Client: The target is a cupin type-1 domain-containing protein from Actinomycetes: MPKVSRDSAAQVSTDGPVVDRHEDIDGYTVDFVTFTEDVDGTGLFRGLPGDACSCPHWGYVLKGRLSYRFPDDGGREEVFEEGDAFYLPRGHVPFAAAGSEVVQFSPTAELRVAEEAMRANMPGR

The starting design is a 72-residue minibinder: GKSLKEIAKSAIKVAKTMPEKIGELFFKTFMGHAYKKQGLKKEAEEVKEEIKKEKDVPKQFIEILIEIIEYN

Predicted starting complex, target first:
Amino acid sequence: MPKVSRDSAAQVSTDGPVVDRHEDIDGYTVDFVTFTEDVDGTGLFRGLPGDACSCPHWGYVLKGRLSYRFPDDGGREEVFEEGDAFYLPRGHVPFAAAGSEVVQFSPTAELRVAEEAMRANMPGR
Amino acid sequence: GKSLKEIAKSAIKVAKTMPEKIGELFFKTFMGHAYKKQGLKKEAEEVKEEIKKEKDVPKQFIEILIEIIEYN
């Protein structure tokens, strides 16, 4: 019987202001993310280039509003609302309103790197 | 909200930047959600049936796509 090996998606913390469900396929991870509180992503990716998320996302806003700032691109901001599909290149810092819900597809390996940075930068409770 | 045409336009634009199979699933899933949200039950069910027929896609992945379509 052939052994099936796959990368496990690194789990985004469920003890913080998000609830995340995810599954992997062919090197991509789909995340269904609910923000239970307002999220300010400042400092969350300290240690990565630009102290920003290094993982691209292909996403769709199911509910609410998210914005993403690009510190190394003049502080450019992208805002997405319910019904918006978006591509989000690396270099972003997330900001979400409480109650927002988003689906994002991400390359699994790059997502794990970003999630390791988030875990390292989240204080304990 | 956004019309179906506006949603399709943005979703296709994004899907085309993805690997073909994943982009197809992306597009179908978000169009299915849009149909459901706008009360177009027949269209949403047709999309779900298309997604359920995907071969070589893990069952748990299909299930999360169906949950996204049904999200209220």

Where do they meet?

Consultant: Mainly where binder helices 1, 2 and 4 cover the target's strands. The target offers aromatics such as Phe32, Trp58, Tyr60 and Phe105, alongside charged Arg21, Glu82 and Asp84. All structures and binding effects here are computed, not measured.

Client: My colleague expects Gln38→Glu to weaken binding. Does it?

Consultant: No, predicted binding is comparable. Neither side chain makes lasting target contact from this helix 2 position. The starting design remains our baseline.

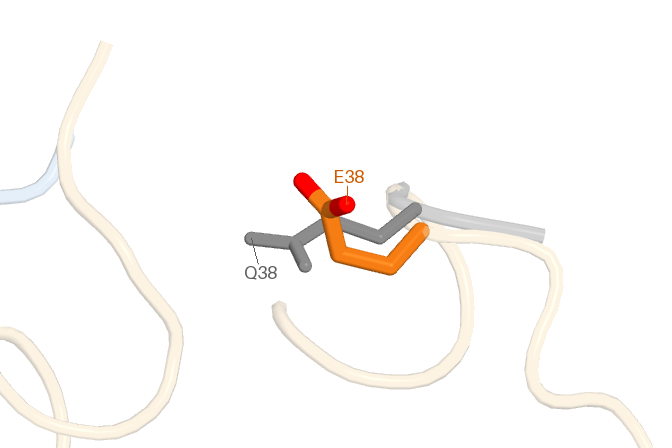
Gln38→Glu, with the old side chain gray and the new orange; target residues, blue in other close-ups, are too distant to appear. Each close-up shows one of several predicted models, with close polar atoms joined by dashes; the discussion ignores those that don't recur across predictions.

Client: Would Ile22→Leu/Ala34→Ile bind better or worse?

Consultant: Better, by prediction, so it becomes the baseline. On helix 2, residue 22 trades target Phe105 for Tyr28, while residue 34 grazes target Gly83 instead of Tyr60. The binder shifts, bringing its Val14 and Thr17 against target Tyr87 and hydrogen-bonding its Phe26 backbone to target Tyr60. Neither swap can be credited alone.

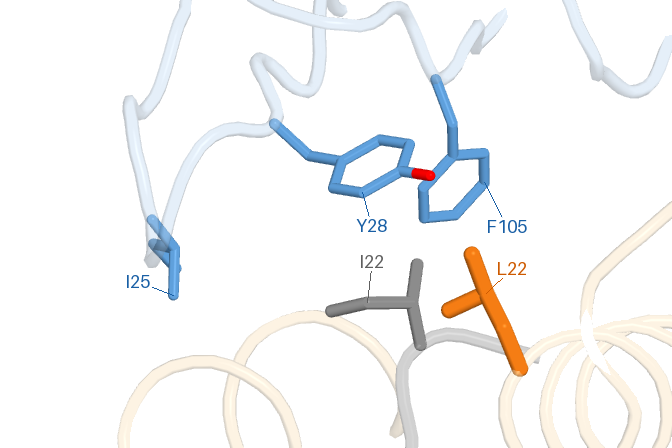
Ile22→Leu with target Ile25, Tyr28 and Phe105.

Client: Does Thr17→Glu/Phe30→Val hold on more tightly?

Consultant: Seemingly not; its predicted grip loosens. On helix 1, Glu17 rests against target Trp58 without threonine's hydrogen bond. On helix 2, the smaller Val30 keeps target Tyr60 but loses Gly83, Asp84 and Ala85. Either change could matter.

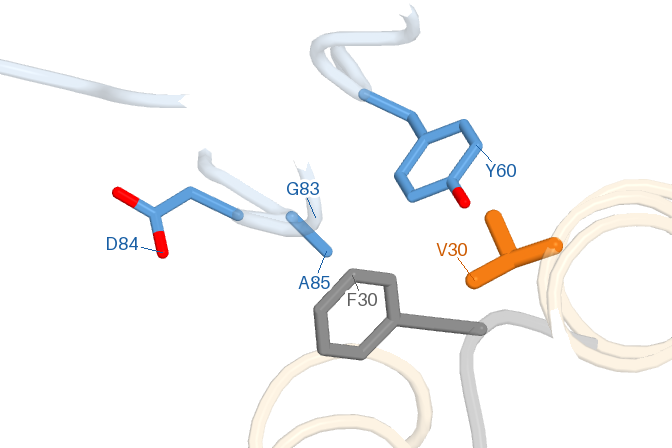
Phe30→Val with target Tyr60, Gly83, Asp84 and Ala85.

Client: Is Phe26→Arg/Tyr71→Val weaker, as my colleague predicts?

Consultant: Yes, far weaker by prediction, with no reliable placement. In the baseline, helix 2's Phe26 nestles among target Trp58, Tyr60 and Phe105, while loop residue Tyr71 hydrogen-bonds to target Glu101. Burying a charge and removing that bond are both plausible costs.

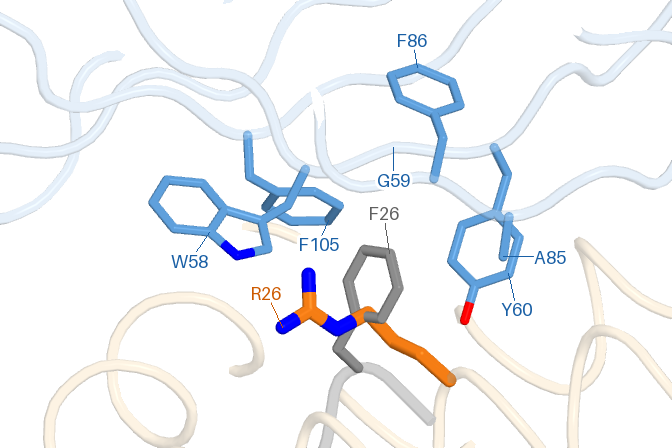
Phe26→Arg with target Trp58, Tyr60, Ala85 and Phe105.

Client: Is Gln60→Val/Tyr71→Phe better or worse than the baseline?

Consultant: It is predicted to be far worse. Residue 60, on helix 4, only brushes target Ile25 either way. Phe71 lacks the hydroxyl that bonded to target Glu101, and exchanges target Phe32 for Arg6. That suggests the hydroxyl helps, though the pair cannot prove it.

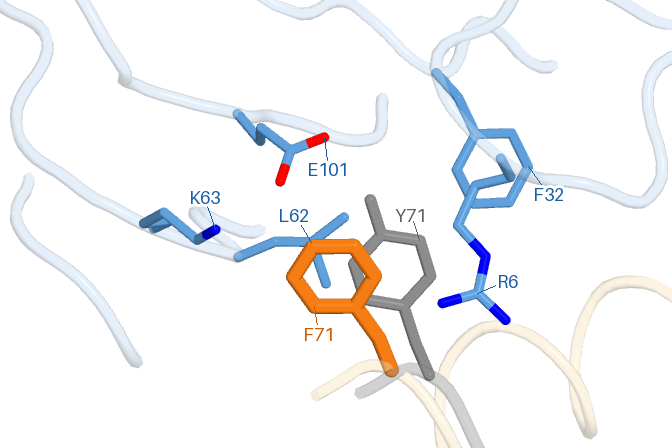
Tyr71→Phe with target Arg6, Phe32, Leu62 and Glu101.

Client: Does Leu22→Tyr tighten the hold?

Consultant: No, the modelled hold loosens. Tyr22 hydrogen-bonds to target Asp26 but gives up leucine's contact with target Tyr28. The polar bond apparently does not repay the lost packing.

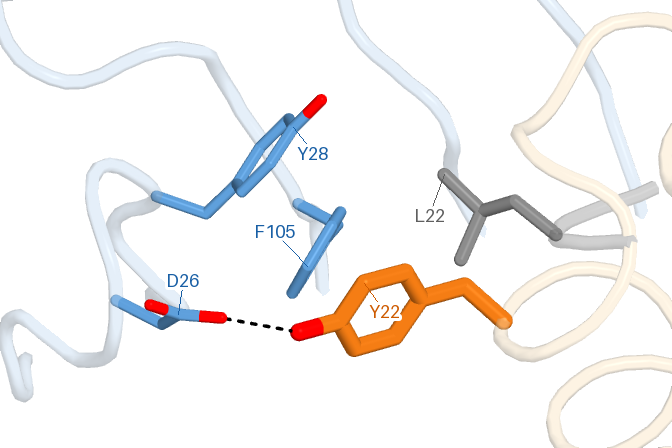
Leu22→Tyr with target Asp26, Tyr28 and Phe105.

Client: My colleague expects poorer binding from Thr29→Val. Do you agree?

Consultant: Yes, predicted binding is much poorer. Both side chains merely skim target Tyr60 from helix 2. Binder Phe26 loses its backbone bond to that tyrosine, but the contacts do not really explain so large a drop.

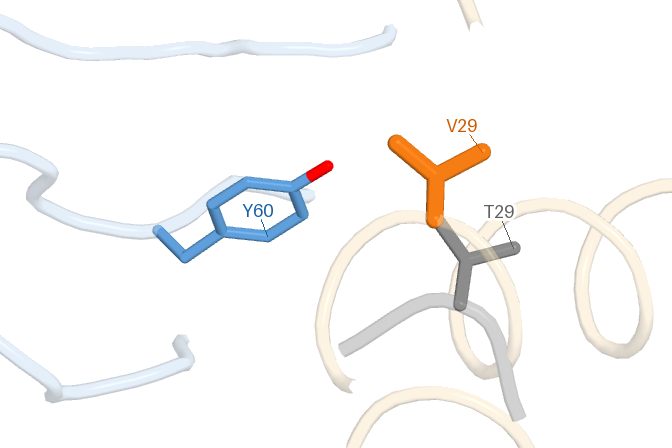
Thr29→Val with target Tyr60.

Client: Would Thr17→Phe help or hurt?

Consultant: It hurts predicted binding greatly. Phe17 lies against target Trp58 and bonds to it through the backbone, but threonine's side-chain bond and its contact with target Tyr87 disappear. A larger nonpolar surface seems a poor substitute for the hydroxyl.

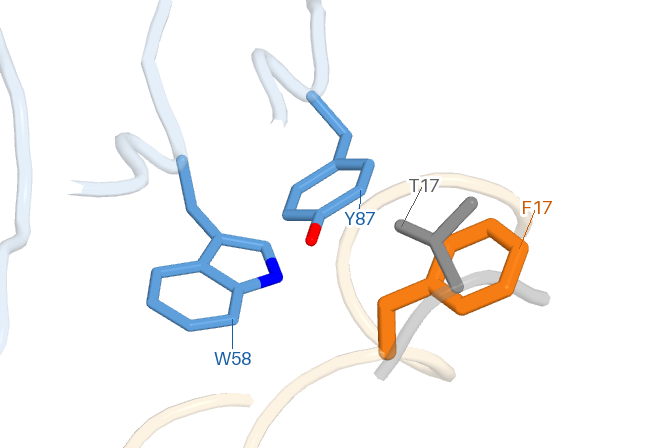
Thr17→Phe with target Trp58 and Tyr87.

Client: Together, does Thr17→Phe/Thr29→Val grip more tightly?

Consultant: No, its predicted grip is far looser than the baseline's. Each swap hurts alone, and together they yield no dependable arrangement from which to read contacts.

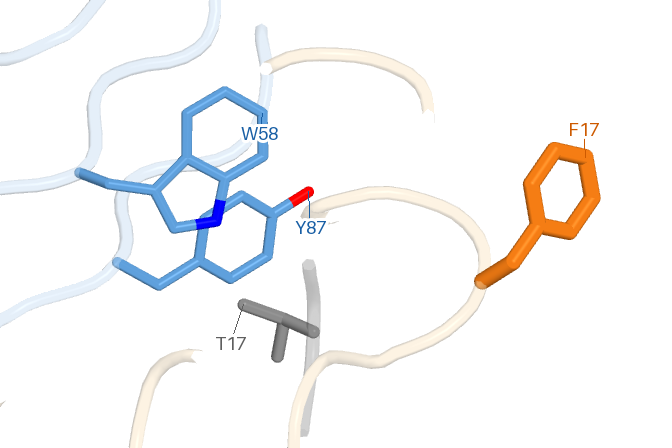
Thr17→Phe, laid onto the baseline's pose, with target Trp58 and Tyr87.

Client: Does Ile7→Val/Leu65→Tyr bind more poorly, as my colleague expects?

Consultant: Yes, according to the prediction. Val7, on helix 1, loses a faint touch with target Gly83. Tyr65, on helix 4, meets target Phe105 just as leucine does, so its extra bulk finds no new partner. The contacts leave the cause unclear.

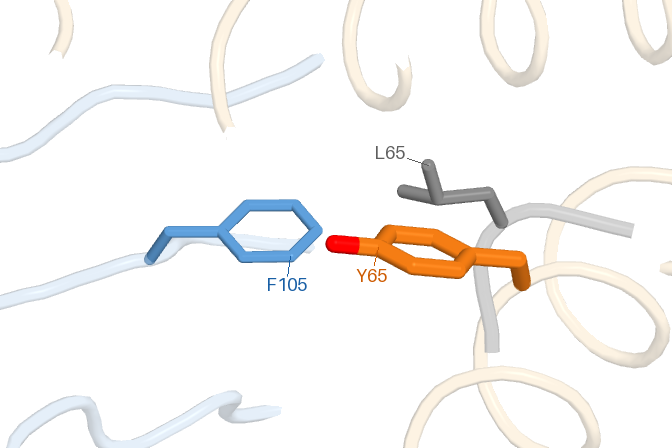
Leu65→Tyr with target Phe105.

Client: And Lys2→Gln/Leu65→Tyr, better or worse?

Consultant: Far worse, as modelled. Tyr65 again meets target Phe105, while neutral Gln2, in the opening loop, loses lysine's salt bridge to target Asp84. As both variants share Tyr65, the lost charge may explain the steeper fall.

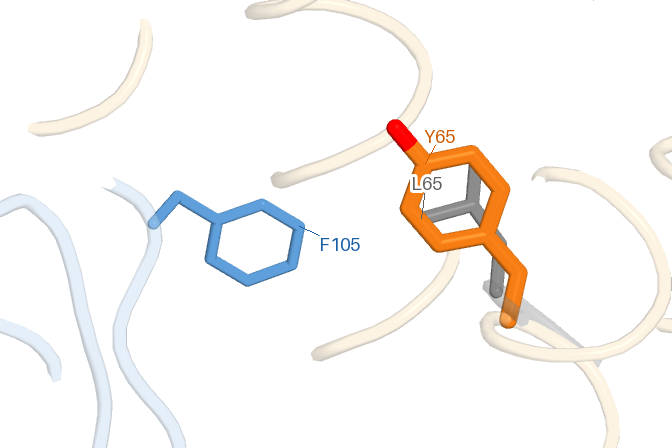
Leu65→Tyr beside target Phe105.

Client: Does Thr17→Glu/Phe30→Ala hold more firmly?

Consultant: Seemingly not; the computed hold weakens. The binder shifts, Glu17 hardly reaches target Trp58, and Ala30 retains only target Tyr60. Again a hydrogen bond and a ring vanish together, so their effects cannot be separated.

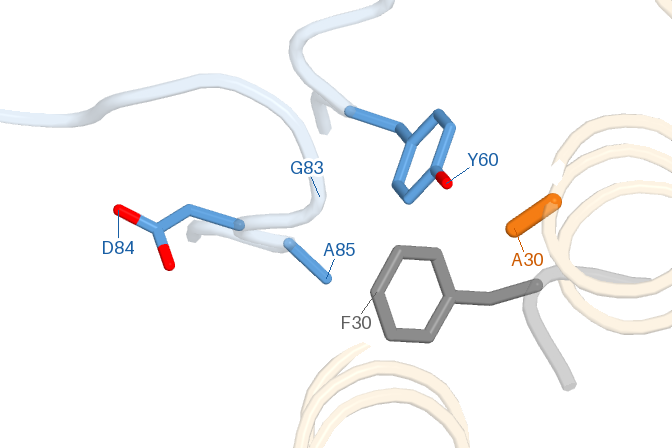
Phe30→Ala with target Tyr60, Gly83, Asp84 and Ala85.

Client: My colleague predicts weaker binding for Ile64→Ser/Asn72→Asp. Is that so?

Consultant: Yes, it is predicted to be much weaker. On helix 4, Ile64 covers target Glu23, Ile25, Val30 and Phe32; serine keeps only Glu23. The binder's terminal residue grazes target Lys63 either way, making lost hydrophobic contact the likelier cause.

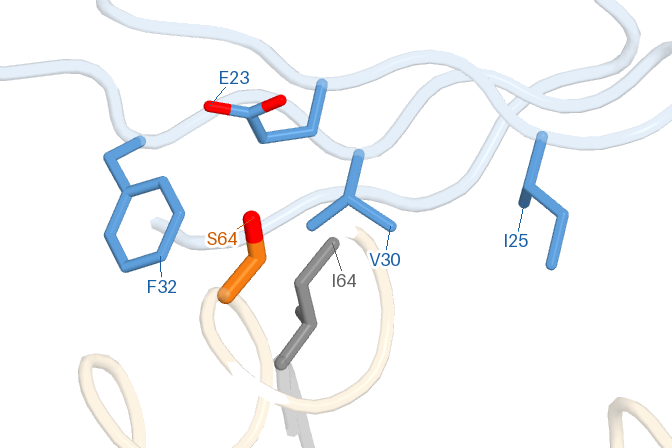
Ile64→Ser with target Glu23, Ile25, Val30 and Phe32.

Client: Would Phe26→Trp bind better or worse?

Consultant: Far worse by prediction, with no trustworthy pose. Phenylalanine fits against target Trp58, Gly59, Tyr60, Ala85 and Phe105, and tryptophan's double ring is probably too large for that space.

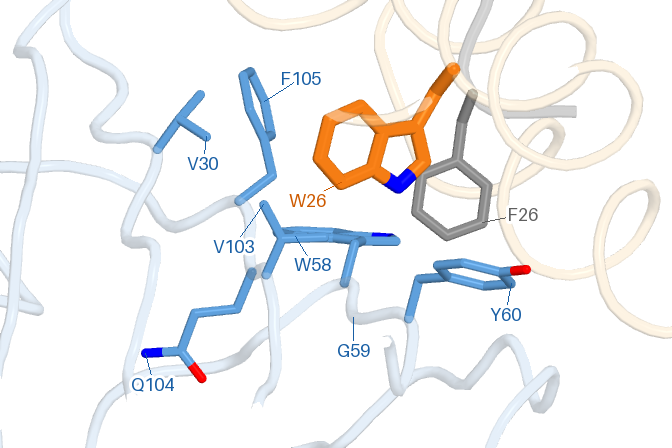
Phe26→Trp with target Trp58, Gly59, Tyr60 and Phe105.

Client: Does Thr17→Val strengthen the grip?

Consultant: No, the predicted grip loosens sharply. Valine resembles threonine in shape and keeps target Tyr87, but bonds to target Trp58 only through the backbone. This points to the hydroxyl, which glutamate and phenylalanine also lack.

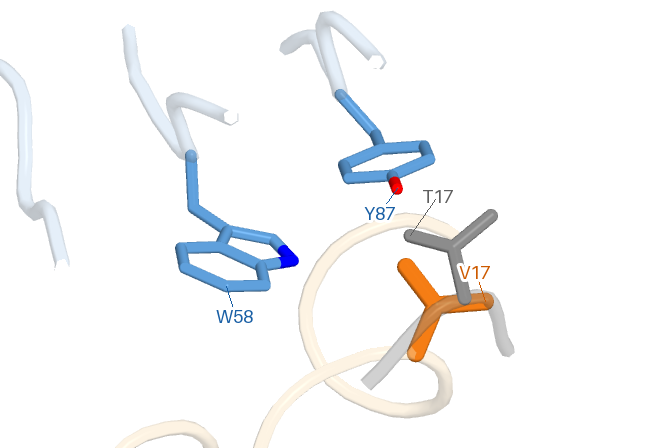
Thr17→Val with target Trp58 and Tyr87.

Client: Is Ile64→Phe weaker, as my colleague expects?

Consultant: No, it is predicted to bind far more strongly and becomes the baseline. The ring keeps target Glu23, Val30 and Phe32, gives up Ile25, and reaches Ala10, Arg21 and His22, presumably filling space that isoleucine leaves open. Binder Phe26's backbone bond to target Tyr60 disappears here too, so it looks dispensable.

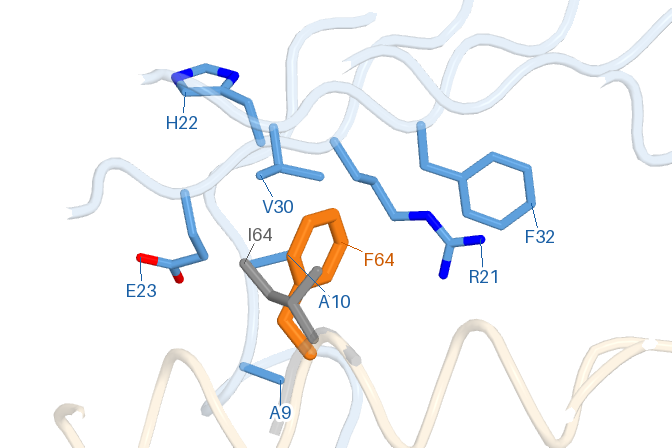
Ile64→Phe, with the old binder laid onto the new pose, beside target Ala10, Arg21, His22, Glu23, Val30 and Phe32.

Client: Would Ile7→Thr/Phe30→Val do better or worse than that?

Consultant: Better, as modelled, and both swaps join the baseline. Where isoleucine has no stable contact, Thr7 hydrogen-bonds to the backbone of target Gly83. Val30 keeps target Tyr60 but releases Gly83 and Ala85, and binder Ser10 gains a bond to that alanine's backbone. The smaller residue may let helix 1 approach, though valine also appears in the weaker variant with Glu17 and earns no credit alone.

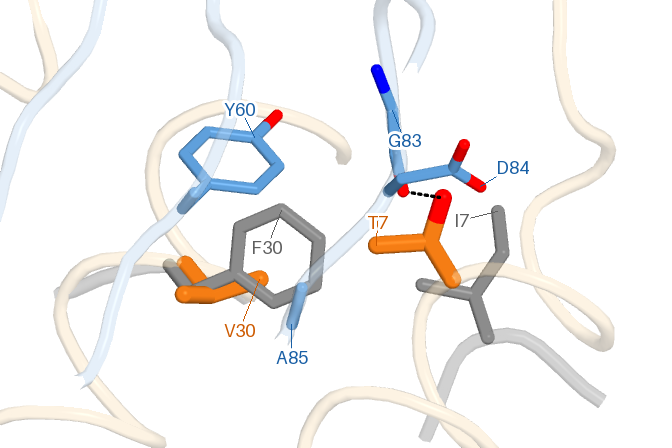
Phe30→Val and Ile7→Thr with target Tyr60, Gly83, Asp84 and Ala85.

Client: Does Val30→Tyr hold on more tightly?

Consultant: Seemingly not; its computed grip is far looser. Tyr30 still meets target Tyr60, but binder Ser10 and Phe26 both lose their packing against target Ala85. A bulky ring may crowd this baseline's arrangement.

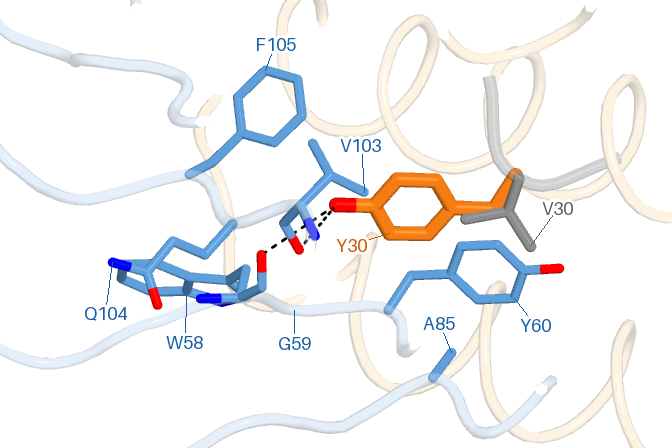
Val30→Tyr with target Trp58, Tyr60, Ala85 and Phe105.

Client: My colleague expects Ser10→Val to bind more poorly. What is your view?

Consultant: The prediction agrees. Val10 still touches target Ala85 but lacks the hydroxyl that bonded to its backbone, and binder Thr7 loses its bond to target Gly83 too. The two hydroxyls may support each other.

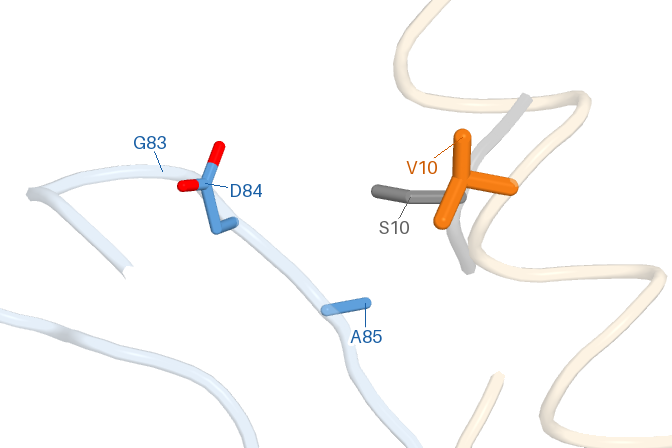
Ser10→Val with target Gly83, Asp84 and Ala85.

Client: Which design comes out best overall?

Consultant: The one carrying Ile7→Thr/Ile22→Leu/Phe30→Val/Ala34→Ile/Ile64→Phe, predicted to bind far better than the start: GKSLKETAKSAIKVAKTMPEKLGELFFKTVMGHIYKKQGLKKEAEEVKEEIKKEKDVPKQFIEFLIEIIEYN

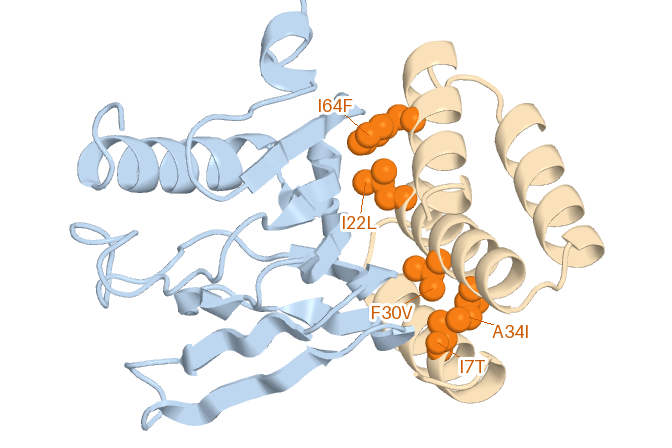
The final complex, with the target pale blue, the binder pale orange and the changed side chains as orange spheres.

Client: So what does this target want from a binder?

Consultant: The predictions favor well-fitted phenylalanines: binder Phe26 among target Trp58, Tyr60 and Phe105, and binder Phe64 stretching from target Arg21 to Phe32. Along helix 1 they favor small hydroxyl side chains, with Thr7 and Ser10 bonding to the target's backbone and Thr17 to target Trp58. In support, they favor binder Leu22 against target Tyr28, binder Lys2 opposite target Asp84, binder Tyr71 near target Glu101, and a compact binder Val30 when paired with Thr7.

On the binder, they argue against removing those hydroxyls, putting tyrosine at 22 or 30, or enlarging 26, and probably against a charge at 26, a small polar residue at 64 or tyrosine at 65. They also favor keeping binder Thr29, although it scarcely meets the target.